A nanobody against the TRAM domain of RimO

The surface that this nanobody covered was built mostly from beta strands, with exposed valine and leucine side chains lying among acidic residues and arginines. It belonged to the TRAM domain of RimO, the ribosomal protein uS12 methylthiotransferase of Acidothermus cellulolyticus. All structures and binding changes described here came from computer prediction rather than laboratory measurement.

The target sequence was: RARLGETVDVLIDGVDDDRPDACYGYTEVQAVDVDGVTVLRDCSAARGALVRAEIVEIDGVDFLAAPVT

The starting nanobody, of 125 residues, was: EVQLLESGGGEVQPGGSLRLSCAASGFTFSDSPLSWYRQAPGKQREWVSTINSEGGAFYAESVKGRFTISRDNAKNTLYLQMSSLRAEDTAVYYCAKYELIRDPGRRYPTLLTYWGQGTLVTVKP

Residues were numbered sequentially along each chain, without an antibody numbering scheme. In the starting model, the binder's third antigen-binding loop, CDR3, lay across target Val37, Val39 and Leu64 and reached out to Asp13, Asp16 and Asp62. CDR1 met target Glu57, CDR2 covered target Leu4, Gly5, Glu54 and Val56, and the binder's framework residue Tyr37 hydrogen-bonded to target Arg41 and Asp42. Each candidate was made from, and compared with, the best design up to that point, called the working design.

Variant Y108R had a predicted target affinity similar to that of the starting design. In CDR3, Tyr108 had hydrogen-bonded to target Asp13 and rested against Gly14 and Tyr24. Arginine kept only the Tyr24 contact, but binder Pro109 now touched target Asp62, and binder Thr113 gained a hydrogen bond to target Arg19. These gains may have offset the losses. The mutation was not kept.

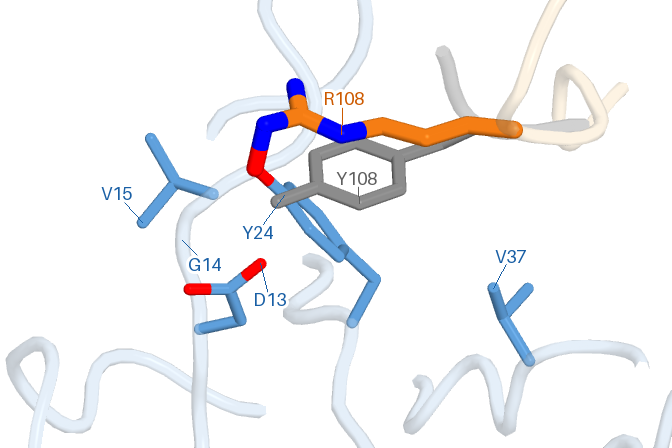
Y108R is shown with the old side chain in gray, the new one in orange, and target Asp13, Gly14, Val15, Tyr24 and Val37 in blue. These views use one predicted model apiece and draw its polar contacts as dashes; only those that persist from model to model count as bonds in the text.

The verdict on P109L was reduced predicted binding. Pro109 of CDR3 had sat against target Val37 and Val39, and with leucine there the nanobody could not be placed reliably. Leucine is also hydrophobic, so the trouble may have been its shape or the extra freedom it gave the backbone. Proline stayed.

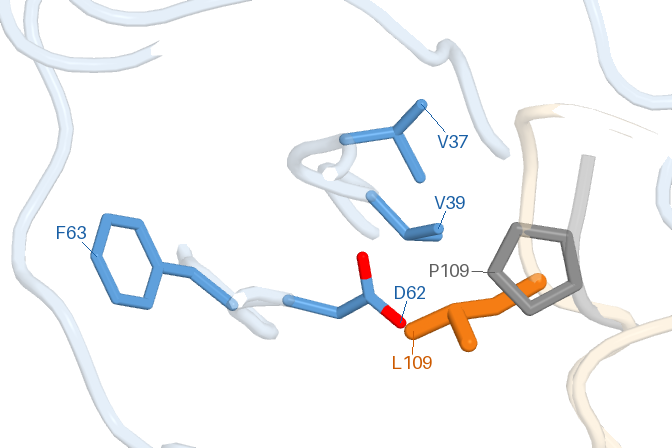
P109L is shown with target Val37, Val39, Asp62 and Phe63.

For the F58R variant, predicted affinity for the target rose. Phe58 in CDR2 had lain against target Gly5 and Glu54. Arginine gave up the glycine contact but stayed against the glutamate and formed a salt bridge with it. Pairing that acid with a positive charge probably outweighed the cost of approaching target Arg41, which is also positive. F58R entered the working design.

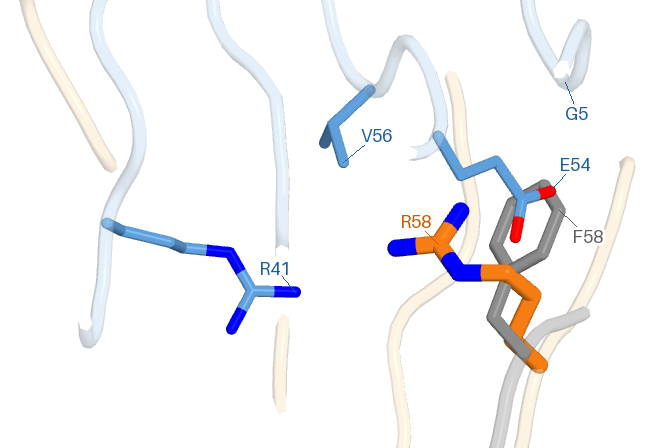
F58R is shown with target Gly5, Arg41, Glu54 and Val56.

The complex between the target and the Y98K variant was predicted to be far weaker than that of the working design. Tyr98, near the start of CDR3, had leaned on target Arg41 and Leu64. The lysine candidate gave no dependable structure, but trading an aromatic ring for a positive charge beside an arginine plausibly replaced packing with repulsion. Tyrosine was retained.

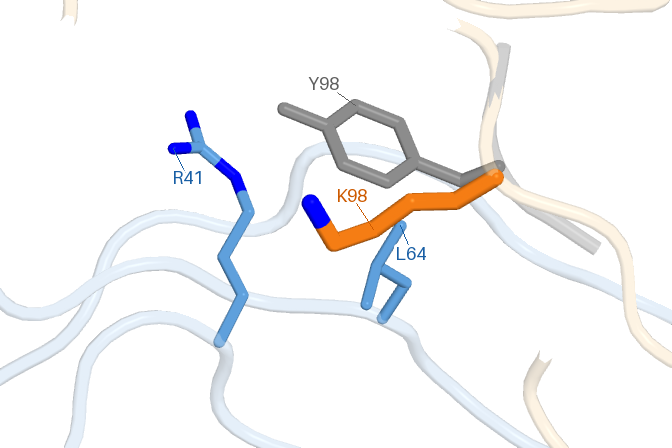
Y98K is laid onto the earlier design's pose, beside target Arg41 and Leu64.

Variant I101S showed higher predicted affinity than the working design. Neither isoleucine nor serine at this CDR3 position made lasting contact with the target. Elsewhere, binder Thr113 gained a hydrogen bond to target Arg19, while binder Leu111 lost contact with target Leu64. The loop may have settled differently, although the contacts did not clearly explain the gain. I101S was carried forward with F58R.

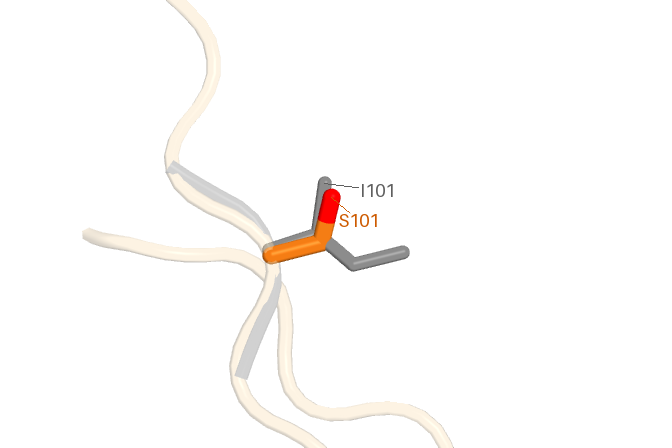
I101S is shown with no target residue close enough to be drawn.

For Y108L, the computed verdict was weaker binding. In the working design, the binder's Tyr108 had hydrogen-bonded to target Asp13 and to the backbone of Asp13 and Gly14, while touching Gly14, Tyr24 and Val37. Leucine kept only the packing against Tyr24 and Val37. Binder Pro109 also came away from target Val39, and binder Leu111 from target Arg41. Since arginine had lost the Asp13 bond without penalty, this wider loosening of CDR3 may have been the difference. The candidate was dropped.

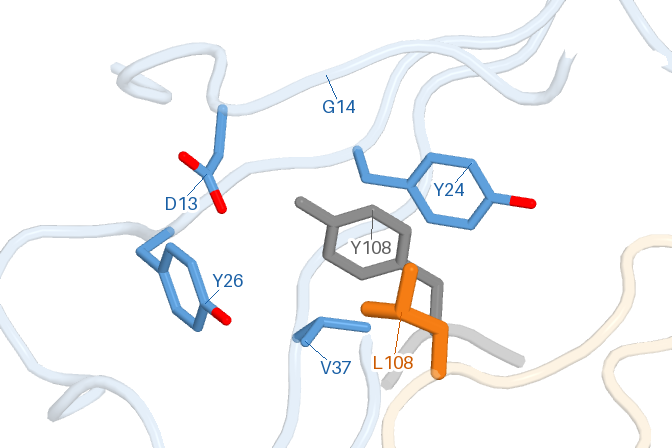
Y108L is shown with target Asp13, Gly14, Tyr24, Tyr26 and Val37.

With L100H, predicted affinity fell far below that of the working design. Leu100 of CDR3 had nestled against target Val39 and Leu64, and histidine left the binding arrangement uncertain. A flat, polar ring was probably a poor match for those aliphatic side chains, and leucine remained.

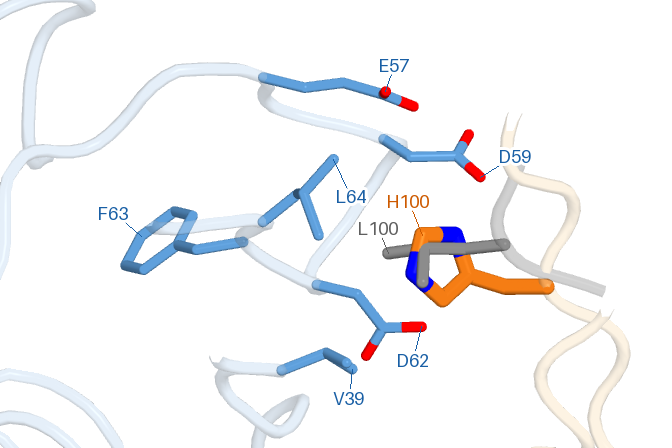
L100H is shown with target Val39, Glu57, Asp59, Asp62, Phe63 and Leu64.

The P109Y variant was predicted to bind the target much less tightly than the working design did. No trustworthy model of the complex emerged. Tyrosine was likely too bulky for the space that the binder's compact proline had filled against target Val37 and Val39, and it was not adopted.

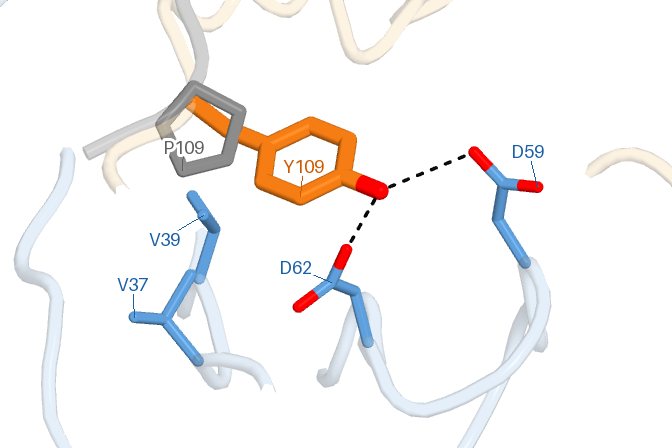
P109Y is shown with target Val37, Val39, Asp59 and Asp62.

Variant L100K had far lower predicted affinity and was set aside. Where the binder's leucine had covered target Val39 and Leu64, lysine produced no settled complex. Target Asp59 and Asp62 lay nearby, but any attraction to them apparently could not pay for putting a charge on a hydrophobic patch.

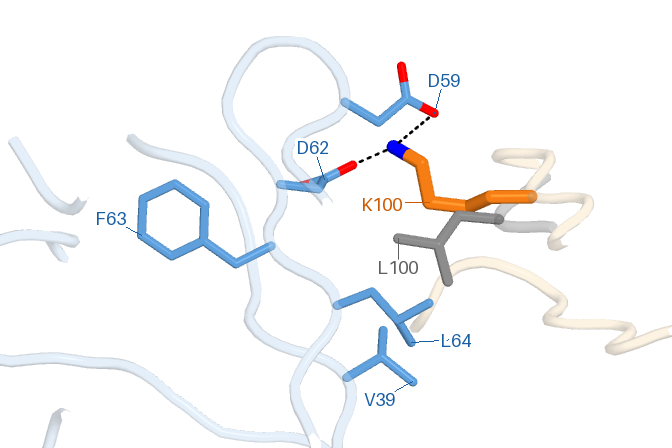
L100K is shown with target Val39, Asp59, Asp62, Phe63 and Leu64.

The verdict on P33H/E54L was improved predicted binding. In CDR1, Pro33 had rested on target Val56 and Glu57. Histidine preserved those contacts, reached target Leu64, and hydrogen-bonded to Arg41 and Glu57, with a backbone hydrogen bond to Glu57 as well. Binder Ser35 also gained a bond to target Arg41, while binder Tyr98 lost contact with target Leu64. In CDR2, the binder's residue 54 touched target Leu4 both before and after, though leucine is the more natural partner for that nonpolar side chain. Either mutation could have helped, and this candidate could not separate them. Both joined the working design.

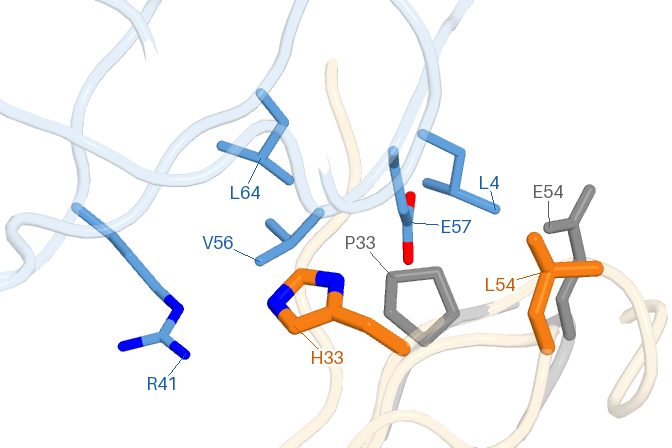
P33H/E54L is shown with target Leu4, Arg41, Val56, Glu57 and Leu64.

For the H33K variant, computed affinity dropped sharply. The binder's His33 had linked target Arg41 and Glu57, whereas the lysine candidate could not be positioned with confidence. Neutral histidine can both donate and accept hydrogen bonds. Charged lysine only donates, so it might have suited the glutamate while repelling the arginine. Histidine was kept.

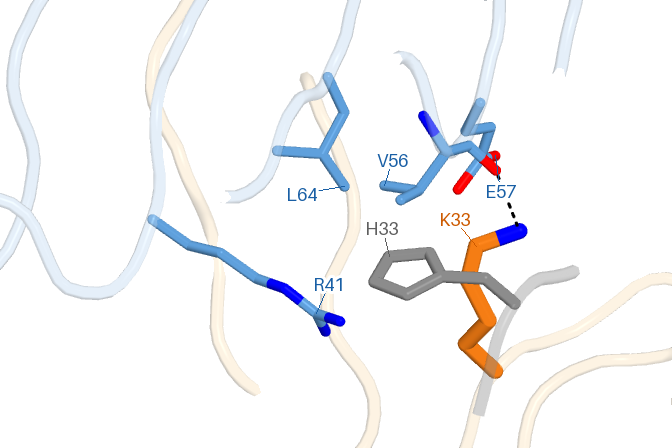
H33K is shown with target Arg41, Val56, Glu57 and Leu64.

The complex with P109Y, now made in the design carrying P33H/E54L, was predicted to hold far less tightly than the working design's. Again the proline's fit against target Val37 and Val39 gave way to an unreliable model. The changes in CDR1 and CDR2 evidently did not compensate for a large ring here in CDR3, and the candidate was discarded.

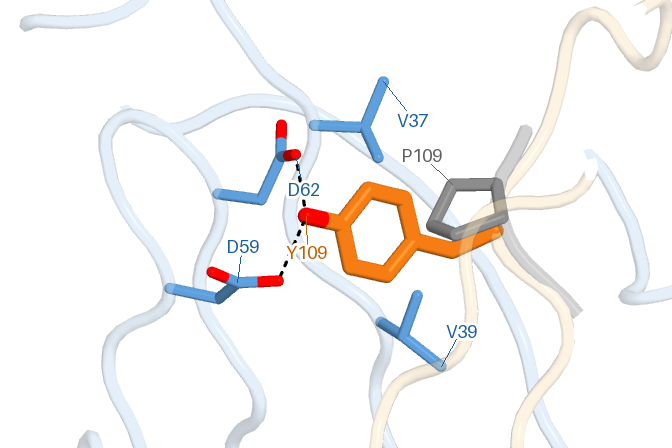
P109Y is shown in this later design with target Val37, Val39, Asp59 and Asp62.

Variant L100Y was far lower in predicted affinity than the working design. The binder's Leu100 by now touched target Asp59 as well as Val39 and Leu64, and tyrosine yielded no convincing arrangement. Despite offering plenty of nonpolar surface, its long, rigid side chain probably did not fit. Leucine stayed.

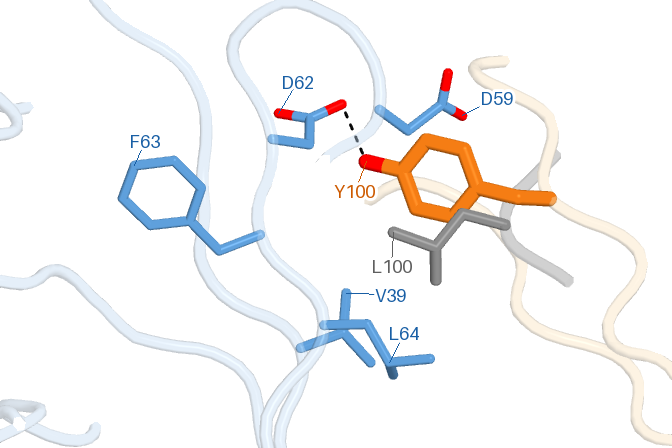
L100Y is shown with target Val39, Asp59, Asp62, Phe63 and Leu64.

On L111D, the modelled verdict was greatly reduced binding. Leu111 of CDR3 had lain against target Arg19, Val39 and Arg41, with a backbone hydrogen bond to Arg19. Aspartate might seem a good partner for arginines, yet no reliable complex was obtained. The leucine was probably valuable for covering the valine and the hydrocarbon stems of the arginines, which a short, charged side chain does poorly. The mutation was rejected.

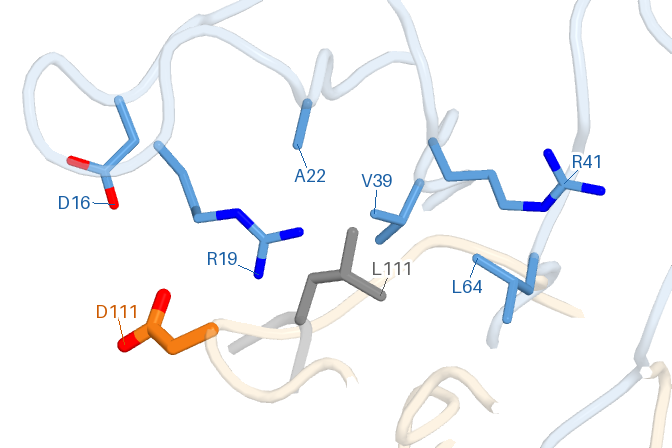
L111D is laid onto the earlier design's pose, with target Asp16, Arg19, Ala22, Val39, Arg41 and Leu64.

For the S32K variant, predicted affinity rose above that of the working design. Ser32 in CDR1 had only grazed target Glu57, whereas the longer lysine lay against it. Their opposite charges may also have helped, although no salt bridge appeared in the model. S32K was carried forward.

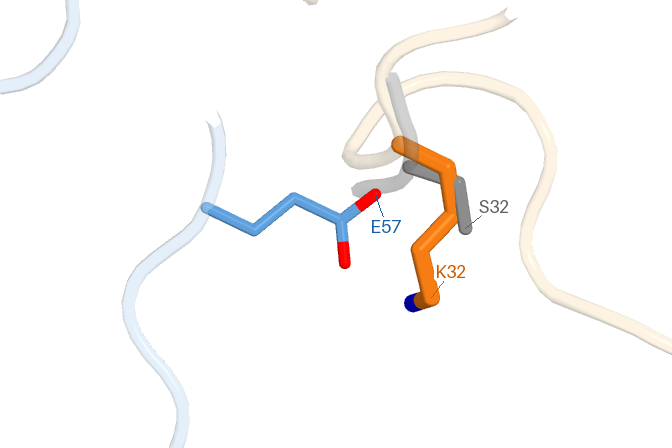
S32K is shown with target Glu57.

The target was predicted to hold the L100D variant far less tightly than the working design. The binder's leucine contacts with target Val39, Asp59 and Leu64 were replaced by no well-defined interface. Aspartate presumably both removed hydrophobic packing and brought a negative charge close to target Asp59 and Asp62. It was not kept.

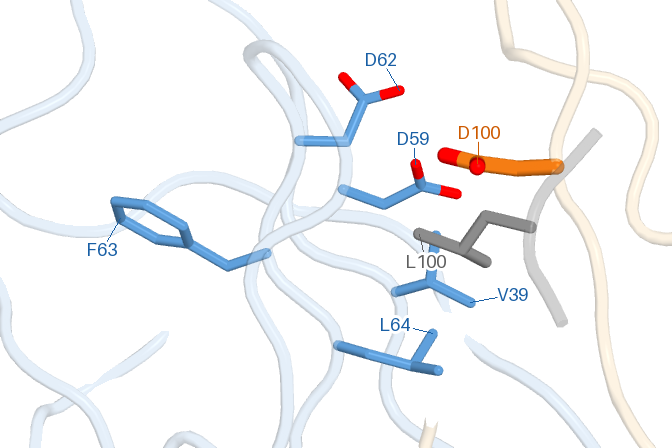
L100D is shown with target Val39, Asp59, Asp62, Phe63 and Leu64.

Variant L100G had much lower computed affinity than the working design, and its placement on the target was uncertain. Glycine adds neither charge nor bulk, which suggested that the leucine's cover of target Val39 and Leu64 mattered in itself, though a floppier CDR3 could also have contributed. The working design was unchanged.

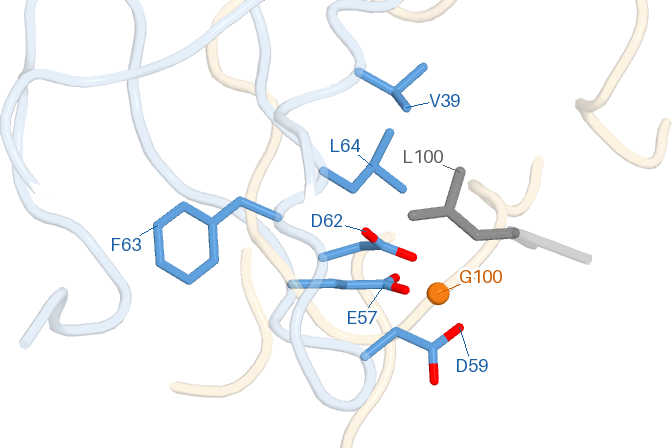
L100G is laid onto the earlier design's pose, with target Val39, Asp59, Asp62, Phe63 and Leu64.

The verdict on P109I was essentially unchanged predicted binding. Isoleucine maintained the proline's contacts with target Val37 and Val39 and added Tyr24 and Asp62, while binder Leu111 regained target Leu64. In exchange, binder Arg107 and Tyr108 lost their salt bridge and hydrogen bond to target Asp13, and binder Arg58 lost its packing against target Glu54. These changes seemed to cancel. Branching close to the backbone may have let isoleucine fit where leucine had not, although the two were tried in different working designs. Proline was retained.

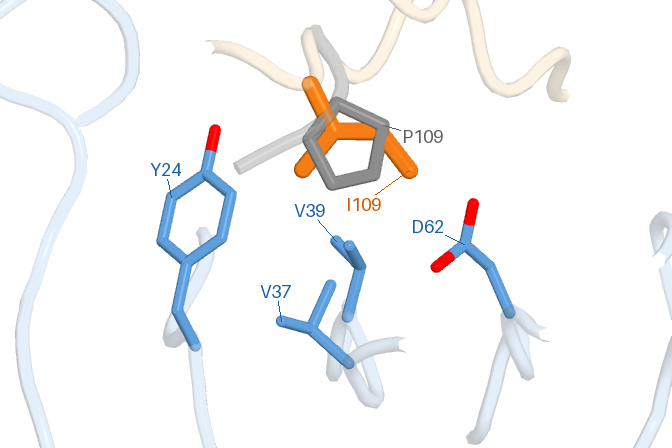
P109I is shown with target Tyr24, Val37, Val39 and Asp62.

For the H33S variant, predicted affinity fell relative to the working design. Serine still touched target Val56 and Glu57 and kept the hydrogen bonds to Glu57, but it did not reach Arg41 or Leu64. Hydrogen bonds from binder Ser35 to target Arg41 and from binder Asn52 to target Glu54 also disappeared, though binder Tyr98 regained target Leu64. Histidine's longer reach therefore appeared to contribute, and it stayed.

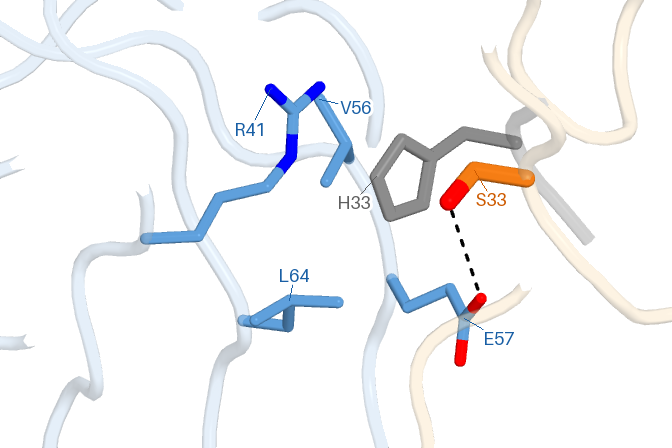
H33S is shown with target Arg41, Val56, Glu57 and Leu64.

The best design overall carried S32K/P33H/E54L/F58R/I101S. It was predicted to bind far better than the starting nanobody, and its interface was modelled with confidence.

Its sequence was: EVQLLESGGGEVQPGGSLRLSCAASGFTFSDKHLSWYRQAPGKQREWVSTINSLGGARYAESVKGRFTISRDNAKNTLYLQMSSLRAEDTAVYYCAKYELSRDPGRRYPTLLTYWGQGTLVTVKP

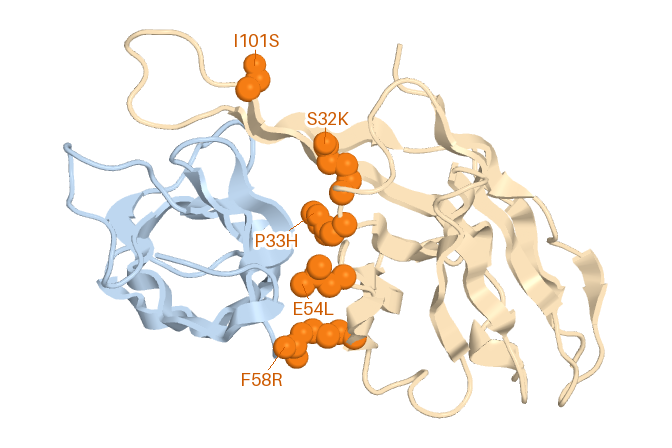
The whole final complex is shown with the target in pale blue, the binder in pale orange, and the side chains that differ from the start as orange spheres.

Taken together, the predictions favored a binder that covered target Val37, Val39 and Leu64 with well-fitted nonpolar side chains from CDR3. At binder position 100 that meant leucine, with histidine, lysine, tyrosine, aspartate and glycine all far behind. Position 111 favored leucine over aspartate, and position 109 accepted proline or isoleucine but disfavored leucine and especially tyrosine. Nearby, position 108 did better with tyrosine or arginine than with leucine, and position 101, without steady target contact, did better with serine than with isoleucine.

Around that patch, the predictions favored matching the target's polar groups. Target Arg41 was met by hydrogen bonds from binder His33, Ser35, Tyr37 and Thr50 and by the ring of Tyr98, although only positions 33 and 98 were varied. Positive side chains were favored at binder positions 32 and 58, facing target Glu57 and Glu54, while the value of binder Leu54 against target Leu4 was never isolated. The changes to avoid were lysine at binder positions 33 or 98 beside target Arg41, and charge, ill-fitting rings or lost packing over the hydrophobic center.